Scientist: How does an antibody grip a site where positive charges, histidines and greasy side chains lie together, many of them on loops?

Colleague: That is the problem posed by YoeB, a putative mRNA interferase from Leptotrichia trevisanii. The structures and binding outcomes here all come from a prediction model, not from measurement.

Scientist: The target is: MNINWNNKAWKEYVEWQSKDKKIVKKINEIIKDIQRNGNEGLNKSETLRHGLSGYWSRRITDRHRFIYKLTENEIVIIACANHYK

The starting antibody Fv is: VH: QVQLQESGPGLVAPSQSLSITCTVSGFTDDIFADNWVRQPPGKGLEWLGMITFLGEIAYNSALKSRLSISKDNSKSQVFLKMNSLHTDDTARYYCARDTISGKIYWGQGTTLTVSS VL: DIVLTQSPASLSASVGETVTITCRASGNIEKHVAWYQQKQGKSPQLLVYYASKLADGVPSRFSGSGSGTQYSLKINSLQPDDFGSYYCQHHYNDPYTFGGGTKLEIK

Predicted structure:
């Protein structure tokens, strides 16, 4: 399964490398779990609310979410920083 | 506060084209999906299509050949174009923004009348 | 395309009554359904999403339920302000169709 980073998500991921390596480790664990198990039947993955169907969320921390889209062939990573208010 | 405002021509002749602009202000998130919905007088809501913040587009299947949705991120605007108008296209046209926070923001809608 | 069939098309009820509106999908939509309230002359407002989750600021006398192809919106202890039209919409796959609507009139 290929990993596709949008530009914003890649910038966030790179910034985490210098800001907090525990966050990087958690992101890497989330990616590995999605590659192995997808998002169906997983207690940790949630569909985004209403009008954004096809997008999924995993908790990194209380303040940070891992937002992604899963196709047959790839994980498309949309965001890996910030809490949306 | 978040505001959506539709702007359109009001009255258009049959066979002409419609262009409606949705202008979004006060929105600070960068993950969203913008929807177009219409409502003929005295009738229900009809979903027309949507465009996501990534530029992914979907259309109502019955209207797909006549619809075009696009956006201009620099102006915070979303556009609906509909060709080959019929009198049946007379309706109030809404834009609505779906967000990751669980809120949906609706415009007030703009009325299109298709008449000779 | 998934078709949503709402019933009833119209309903009259008195203040204080409990009403239930149903939405049947032509295929499994896995709880990807939202409910909207629309008062005459106003834009729709979200009441419920993901079948049963209440939108912010919506009174707890509104509730949603269902799974698979069968979904319901329940309004307990009906208030005068609840008069208007109600729509379901699915977000399972495109197109994101609406139900035909239910007009709720207060006796």
């Amino acid at each position: 399964m290929n990993i596709n980073w949008n530009n914003k998500a890649w910038k966030e991921y790179v910034e985490w490398q210098s800001k907090d390596k525990k966050i990087v480790k958690k992101i890497n664990e989330i990616i590995k779990d999605i590659q192995r198990n997808g998002n169906e039947g997983l207690n940790k993955s949630e569909t985004l609310r209403h009008g954004l169907s096809g997008y999924w969320s995993r908790r990194i921390t209380d303040r940070h979410r891992f937002i992604y889209k899963l196709t047959e062939n790839e994980i498309v990573i949309i965001a890996c920083a910030n809490h949306y208010k | 506060q978040v505001q959506l405002q539709e702007s359109g021509p009001g009255l258009v002749a049959p066979s002409q084209s419609l262009s409606i602009t949705c202008t979004v202000s006060g929105f600070t998130d960068d993950i969203f999906a913008d929807n177009w919905v219409r409502q003929p007088p005295g009738k229900g809501l009809e979903w027309l299509g949507m465009i996501t913040f990534l530029g992914e587009i979907a259309y109502n299947s019955a209207l797909k050949s006549r619809l075009s949705i696009s956006k201009d991120n620099s102006k915070s605007q979303v556009f609906l174009k509909m060709n080959s108008l019929h009198t049946d296209d007379t309706a109030r046209y809404y834009c609505a923004r779906d967000t990751i926070s669980g809120k949906i923001y609706w415009g007030q809608g703009t009325t299109l009348t298709v008449s000779s | 395309d998934i078709v949503l069939t709402q019933s009833p098309a119209s309903l009259s009820a008195s203040v204080g009554e409990t009403v239930t509106i149903t939405c049947r999908a032509s295929g499994n939509i896995e709880k990807h359904v939202a409910w909207y309230q629309q008062k005459q002359g106003k834009s729709p407002q979200l009441l419920v999403y993901y079948a049963s989750k209440l939108a912010d600021g919506v009174p707890s006398r509104f509730s949603g339920s269902g799974s698979g192809t069968q979904y319901s919106l329940k309004i307990n202890s009906l208030q005068p302000d609840d008069f208007g039209s109600y729509y379901c919409q699915h977000h399972y796959n495109d197109p994101y169709t609406f139900g035909g609507g239910t007009k709720l009139e207060i006796k």

H: and L: mark its heavy and light chains, each numbered sequentially, and target residues have no prefix.

The first mutant swaps H:Leu54 to Val and H:Lys103 to Arg. The leucine grazes Asn6, Tyr55 and Ile78, while the lysine has no steady partner. Does this make the binder less effective?

Colleague: Yes, it is predicted to be less effective, so the starting design remains the current lead. The mutant has no reliable pose, and neither swap can be singled out.

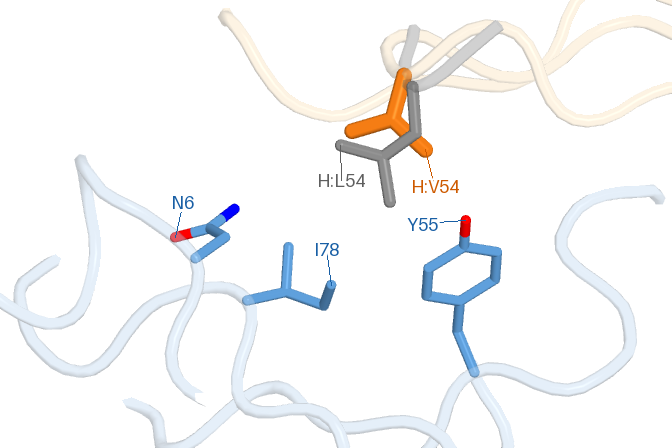
H:Leu54 to Val near Asn6, Tyr55 and Ile78, with the old side chain gray, the new one orange and target residues blue. Throughout, dashed lines are the polar contacts of just the one model drawn; a bond that most other predictions lack is treated as absent in the text.

Scientist: L:His32 rests against Thr47. What happens to binding with L:His32 to Asn?

Colleague: It likely goes up, and this becomes the current lead. Asparagine only brushes Thr47, and L:Lys53 comes near the similarly charged Arg49, so the contacts don't explain the gain.

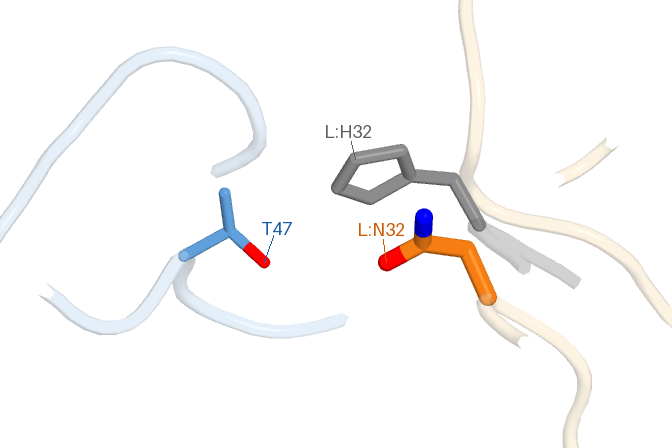
L:His32 to Asn beside Thr47.

Scientist: H:Asp29 hydrogen-bonds to His83, and L:Tyr96 lies against Ser53. True or false: swapping H:Asp29 to Tyr and L:Tyr96 to His leaves binding about equal?

Colleague: False; predicted binding is worse, with no dependable pose. Disturbing either contact could be responsible.

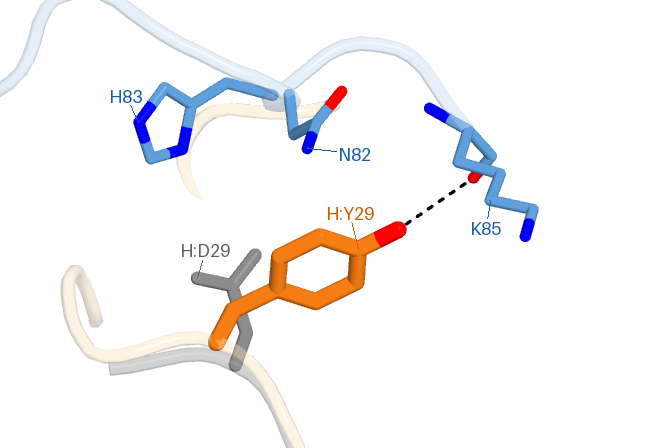
H:Asp29 to Tyr with Asn82, His83 and Lys85.

Scientist: H:Thr52 just reaches Tyr55. In your view, does H:Thr52 to Phe make the binder stick better?

Colleague: No, modelled binding is far worse, and the antibody cannot be placed with confidence. There may be no room for a ring here.

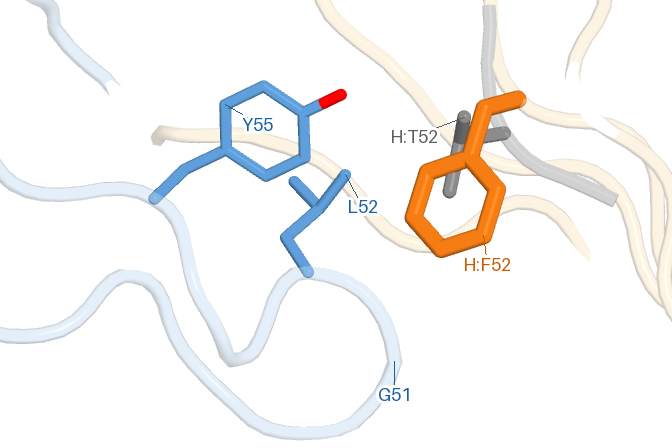
H:Thr52 to Phe near Gly51, Leu52 and Tyr55.

Scientist: H:Gly102 has no stable contact, and H:Ile104 leans on His50. Do H:Gly102 to Glu and H:Ile104 to Thr together weaken the binder?

Colleague: No, they are predicted to strengthen it, and both join the current lead. The glutamate lies against His50 and forms a salt bridge with Arg65, while the threonine and H:Asp98 each hydrogen-bond to His50. Polar partners seem to suit this histidine and its basic surroundings, though the credit belongs to the pair.

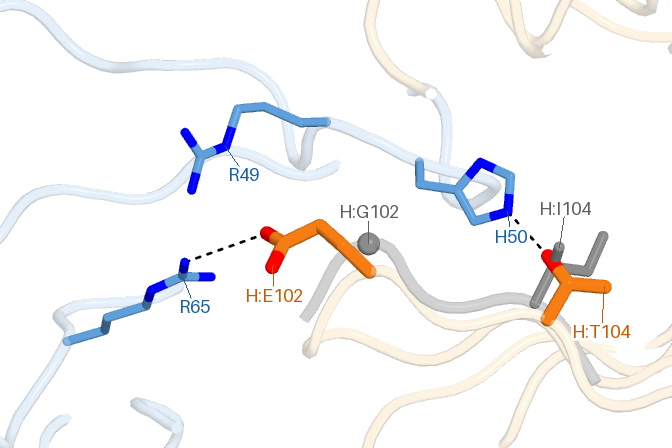
H:Gly102 to Glu and H:Ile104 to Thr with Arg49, His50 and Arg65.

Scientist: H:Glu56 hydrogen-bonds to Tyr55 and forms a salt bridge with Lys69. What happens with H:Glu56 to Asp?

Colleague: Binding is expected to rise sharply, making this the current lead. Aspartate keeps both interactions, H:Thr52 now packs and hydrogen-bonds with Tyr55, and H:Ile31 reaches Leu52. Meanwhile H:Asp98 loses its His50 hydrogen bond and Gly51 contact, and H:Ile100 leaves Ile67. An acid shorter by one carbon may draw its loop closer to Tyr55.

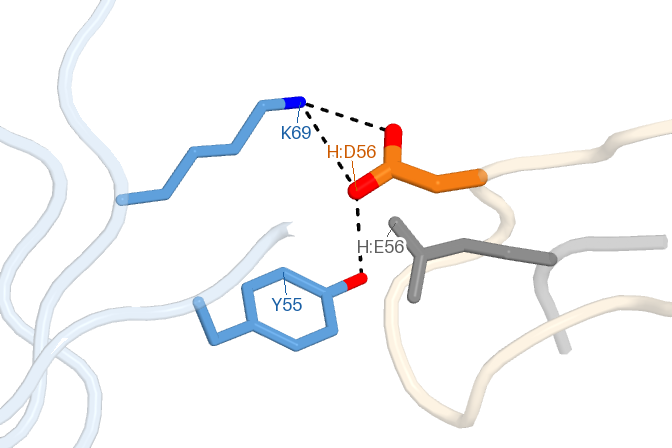
H:Glu56 to Asp beside Tyr55 and Lys69.

Scientist: L:Asn32 now skims Arg49. Suppose I claim that reverting L:Asn32 to His makes little difference. True or false?

Colleague: False; computed binding is far worse. Histidine makes fuller contact with Arg49, which doesn't explain the loss, but both comparisons favor asparagine.

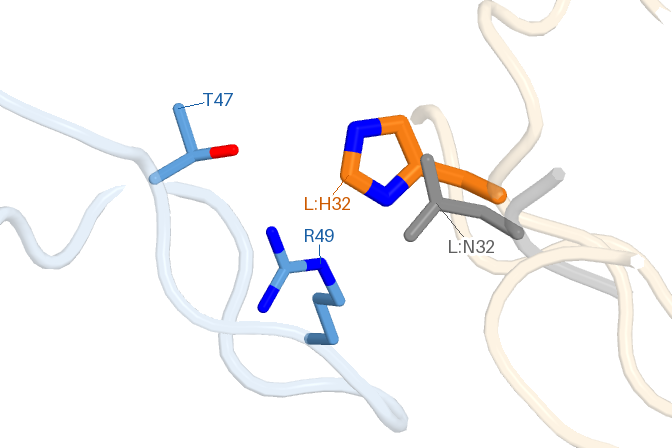
L:Asn32 to His near Thr47 and Arg49.

Scientist: L:His91 sits against His50 and Gly51. Would you expect L:His91 to Met to improve the grip?

Colleague: No, the predicted grip is much weaker. Methionine keeps His50 but not Gly51. Although H:Ile100 regains Ile67, H:Ile31 leaves Leu52, and His50 loses its packing with H:Glu102 and its hydrogen bond to the H:Lys103 backbone. A flexible chain may support this target loop less well than a polar ring.

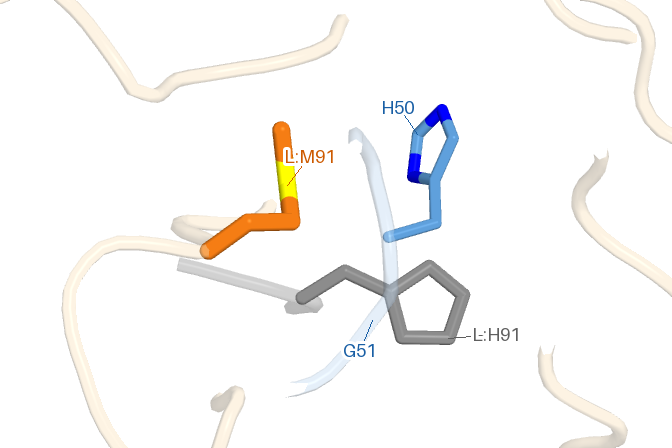
L:His91 to Met with His50 and Gly51.

Scientist: Take L:His91 to Met again, replacing that ring against His50 and Gly51, and add H:Ala58 to Gly, where alanine has no lasting contact. Is the binder less effective?

Colleague: Yes, far less than the current lead, by prediction. Glycine finds no partner either, and methionine touches Arg49 and His50. Hydrophobic contacts rearrange, and H:Glu102 loses the salt bridge it now makes with Arg49. The methionine, harmful alone, could account for this.

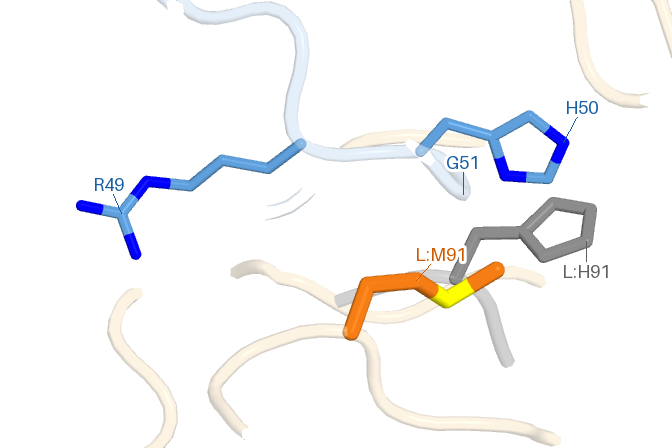
L:His91 to Met with Arg49, His50 and Gly51.

Scientist: What happens with L:His91 to Gly, which removes the side chain touching His50 and Gly51?

Colleague: Binding likely falls steeply. The glycine backbone hydrogen-bonds to Ser53, but the pose shifts, and His50 loses contacts with H:Glu102, H:Lys103 and H:Thr104. As with methionine, this suggests the ring helps seat His50 against the heavy chain.

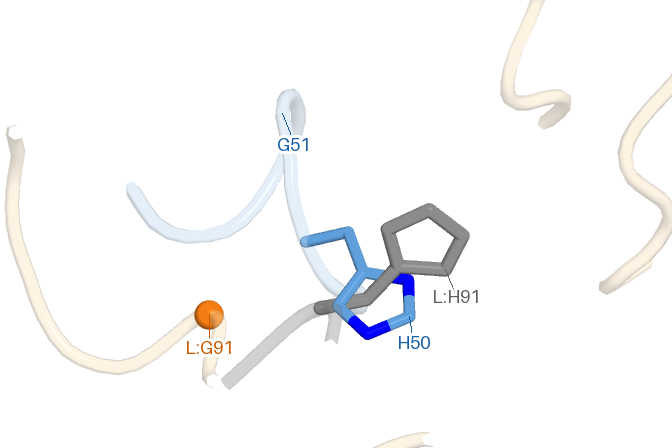
L:His91 to Gly beside His50 and Gly51.

Scientist: H:Ala33 lightly touches Gly51 and Leu52, and H:Ser101 grazes Lys85. True or false: H:Ala33 to Arg with H:Ser101 to Gly binds about like the current lead?

Colleague: False; it is predicted to bind far worse, and no trustworthy pose emerges. Arginine may crowd the target loop, or glycine may loosen the binder's own.

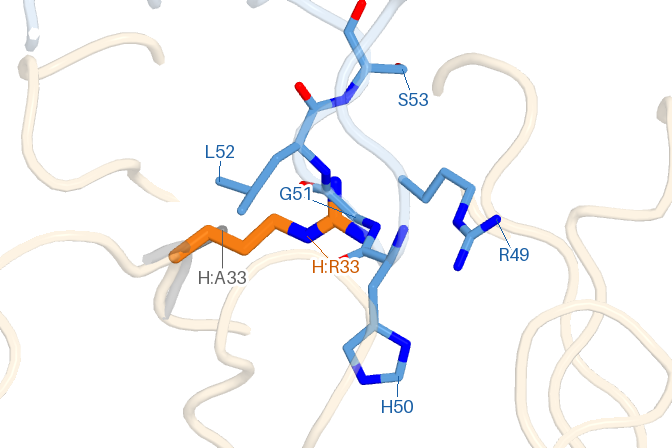
H:Ala33 to Arg, with the mutant laid onto the earlier design's pose, near Arg49, His50, Gly51, Leu52 and Ser53.

Scientist: H:Glu102 packs against Arg49 and His50 and pairs with the arginine's charge, while H:Thr104 hydrogen-bonds to His50. Do H:Glu102 to Asn and H:Thr104 to Ser help it stick?

Colleague: No, modelled binding is much worse. Asparagine scarcely reaches either residue, and serine touches His50 without the hydrogen bond. H:Asp98 gains a bond to His50 as H:Lys103 loses one. The missing charge and the missing threonine bond may both matter.

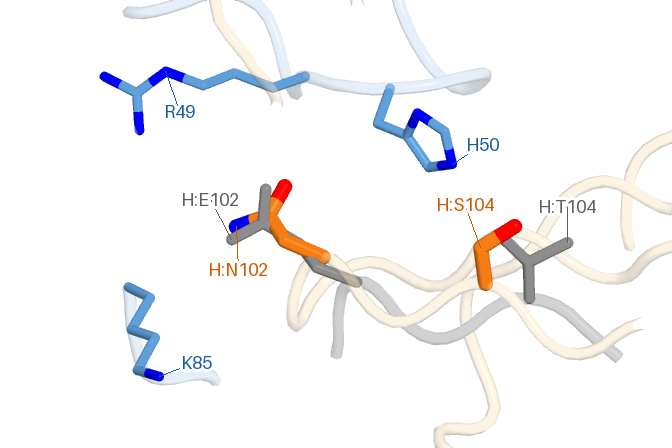
H:Glu102 to Asn and H:Thr104 to Ser with Arg49, His50 and Lys85.

Scientist: L:Tyr50 lies against Arg49. Does L:Tyr50 to Arg make the binder less effective?

Colleague: Yes, the predicted loss is large. Arginine hydrogen-bonds to the Thr47 backbone but sits near Lys85, and His50 loses contacts with H:Glu102, H:Lys103 and H:Thr104. Repulsion between positive charges plausibly unsettles the interface, despite new packing on Gly51 and Leu52.

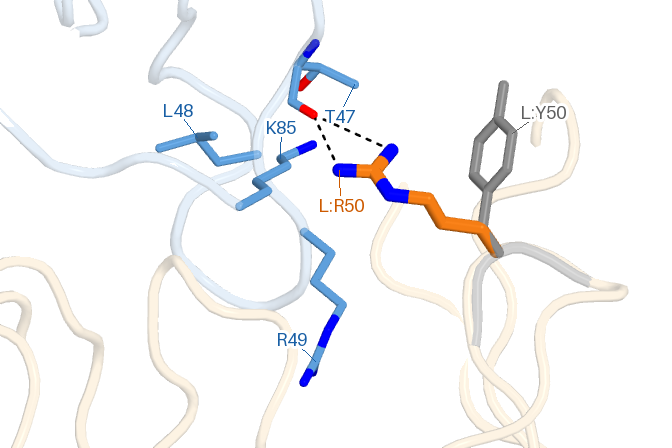
L:Tyr50 to Arg, with the old binder laid onto the new pose, near Thr47, Leu48, Arg49 and Lys85.

Scientist: What about L:Asn32 to Thr, where the asparagine only brushes Arg49?

Colleague: Binding likely goes down. Threonine has no steady target contact, and His50 trades contacts with L:His91 and H:Lys103 for others with L:Tyr49 and H:Asp98. Since both histidine and threonine trail asparagine, its advantage may be indirect, through positioning its neighbors.

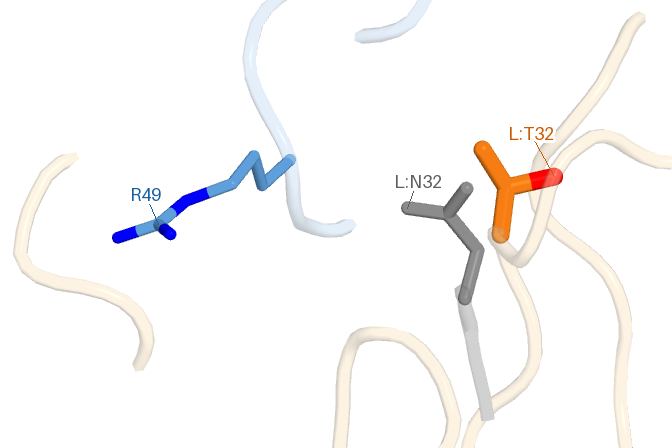
L:Asn32 to Thr near Arg49.

Scientist: H:Asp30 forms a salt bridge with Lys8, and H:Ile31 nestles among Leu52, Ile67 and Ile78. I claim H:Asp30 to Asn plus H:Ile31 to Leu leaves binding about the same. True?

Colleague: False; computed binding is far weaker. Asparagine still touches Lys8 but cannot pair with its charge. Leucine keeps Ile78 and reaches His83, leaving Leu52 and Ile67. Either the lost charge or the altered branching could be costly.

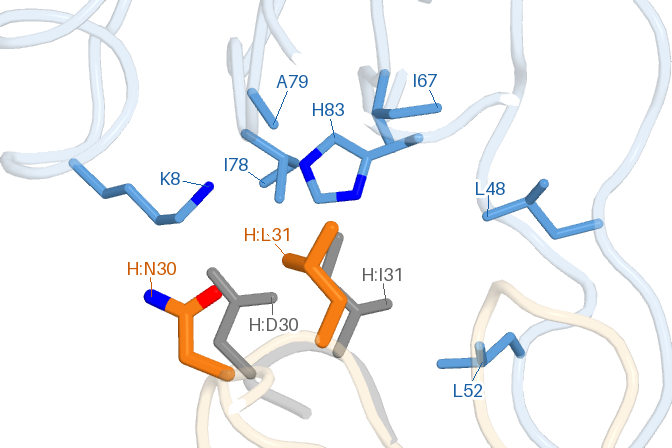
H:Ile31 to Leu and H:Asp30 to Asn with Lys8, Leu52, Ile67, Ile78 and His83.

Scientist: H:Asp98 rests on His50. Do you think H:Asp98 to Gly makes it stick better?

Colleague: No, it is expected to bind far worse. Glycine only grazes His50 and Leu52. Despite new contacts from H:Asp30 and H:Ala33, His50 loses H:Lys103 and L:Leu46, and L:His91 leaves Gly51. The aspartate probably helps shape the pocket around His50.

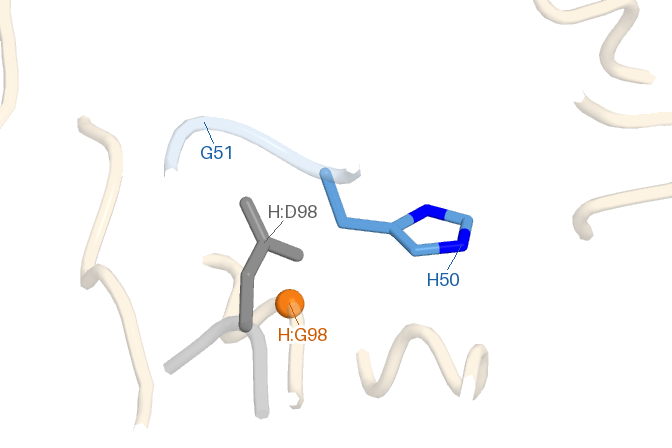
H:Asp98 to Gly beside His50 and Gly51.

Scientist: Which design comes out best overall?

Colleague: The one combining L:His32 to Asn, H:Gly102 to Glu, H:Ile104 to Thr and H:Glu56 to Asp. It is predicted to bind far better than the start, with a confidently modelled interface.

Its sequence is: VH: QVQLQESGPGLVAPSQSLSITCTVSGFTDDIFADNWVRQPPGKGLEWLGMITFLGDIAYNSALKSRLSISKDNSKSQVFLKMNSLHTDDTARYYCARDTISEKTYWGQGTTLTVSS VL: DIVLTQSPASLSASVGETVTITCRASGNIEKNVAWYQQKQGKSPQLLVYYASKLADGVPSRFSGSGSGTQYSLKINSLQPDDFGSYYCQHHYNDPYTFGGGTKLEIK

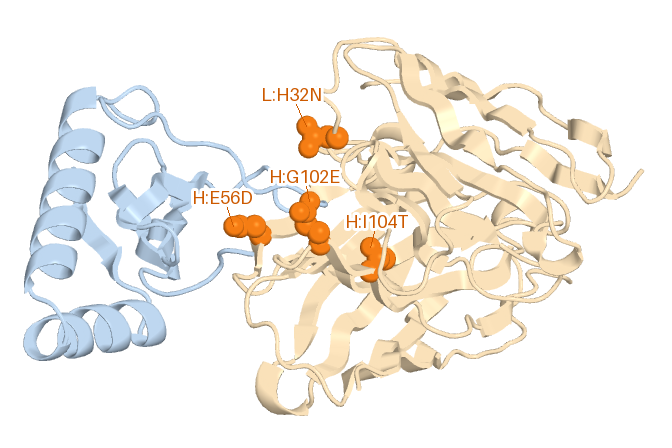
The whole final complex, with the target pale blue, the binder pale orange and side chains that differ from the start as orange spheres.

Scientist: So what does this target want from a binder?

Colleague: The predictions favor a largely polar pocket for His50, built from H:Asp98, H:Glu102, H:Thr104, the H:Lys103 backbone and the L:His91 ring, with L:Leu46 alongside and L:Tyr96 hydrogen-bonding to Gly51 and Ser53. They favor acids facing the positive charges: H:Asp30 at Lys8, H:Glu102 at Arg49, and the short H:Asp56 at Lys69. H:Ile31, H:Phe53, H:Leu54 and H:Ile100 cover the greasy surface, the small H:Thr52 hydrogen-bonds to Tyr55, and L:Tyr50 lies against Arg49. L:Asn32 is preferred despite hardly touching the target.

They argue against bulk at H:Thr52, positive charge at L:Tyr50, methionine or glycine at L:His91, and stripping away the H:Asp98 side chain. With less certainty, because the swaps come in pairs, they also discourage neutralizing H:Asp30 or H:Glu102, reshaping H:Ile31 and replacing H:Ala33 with arginine.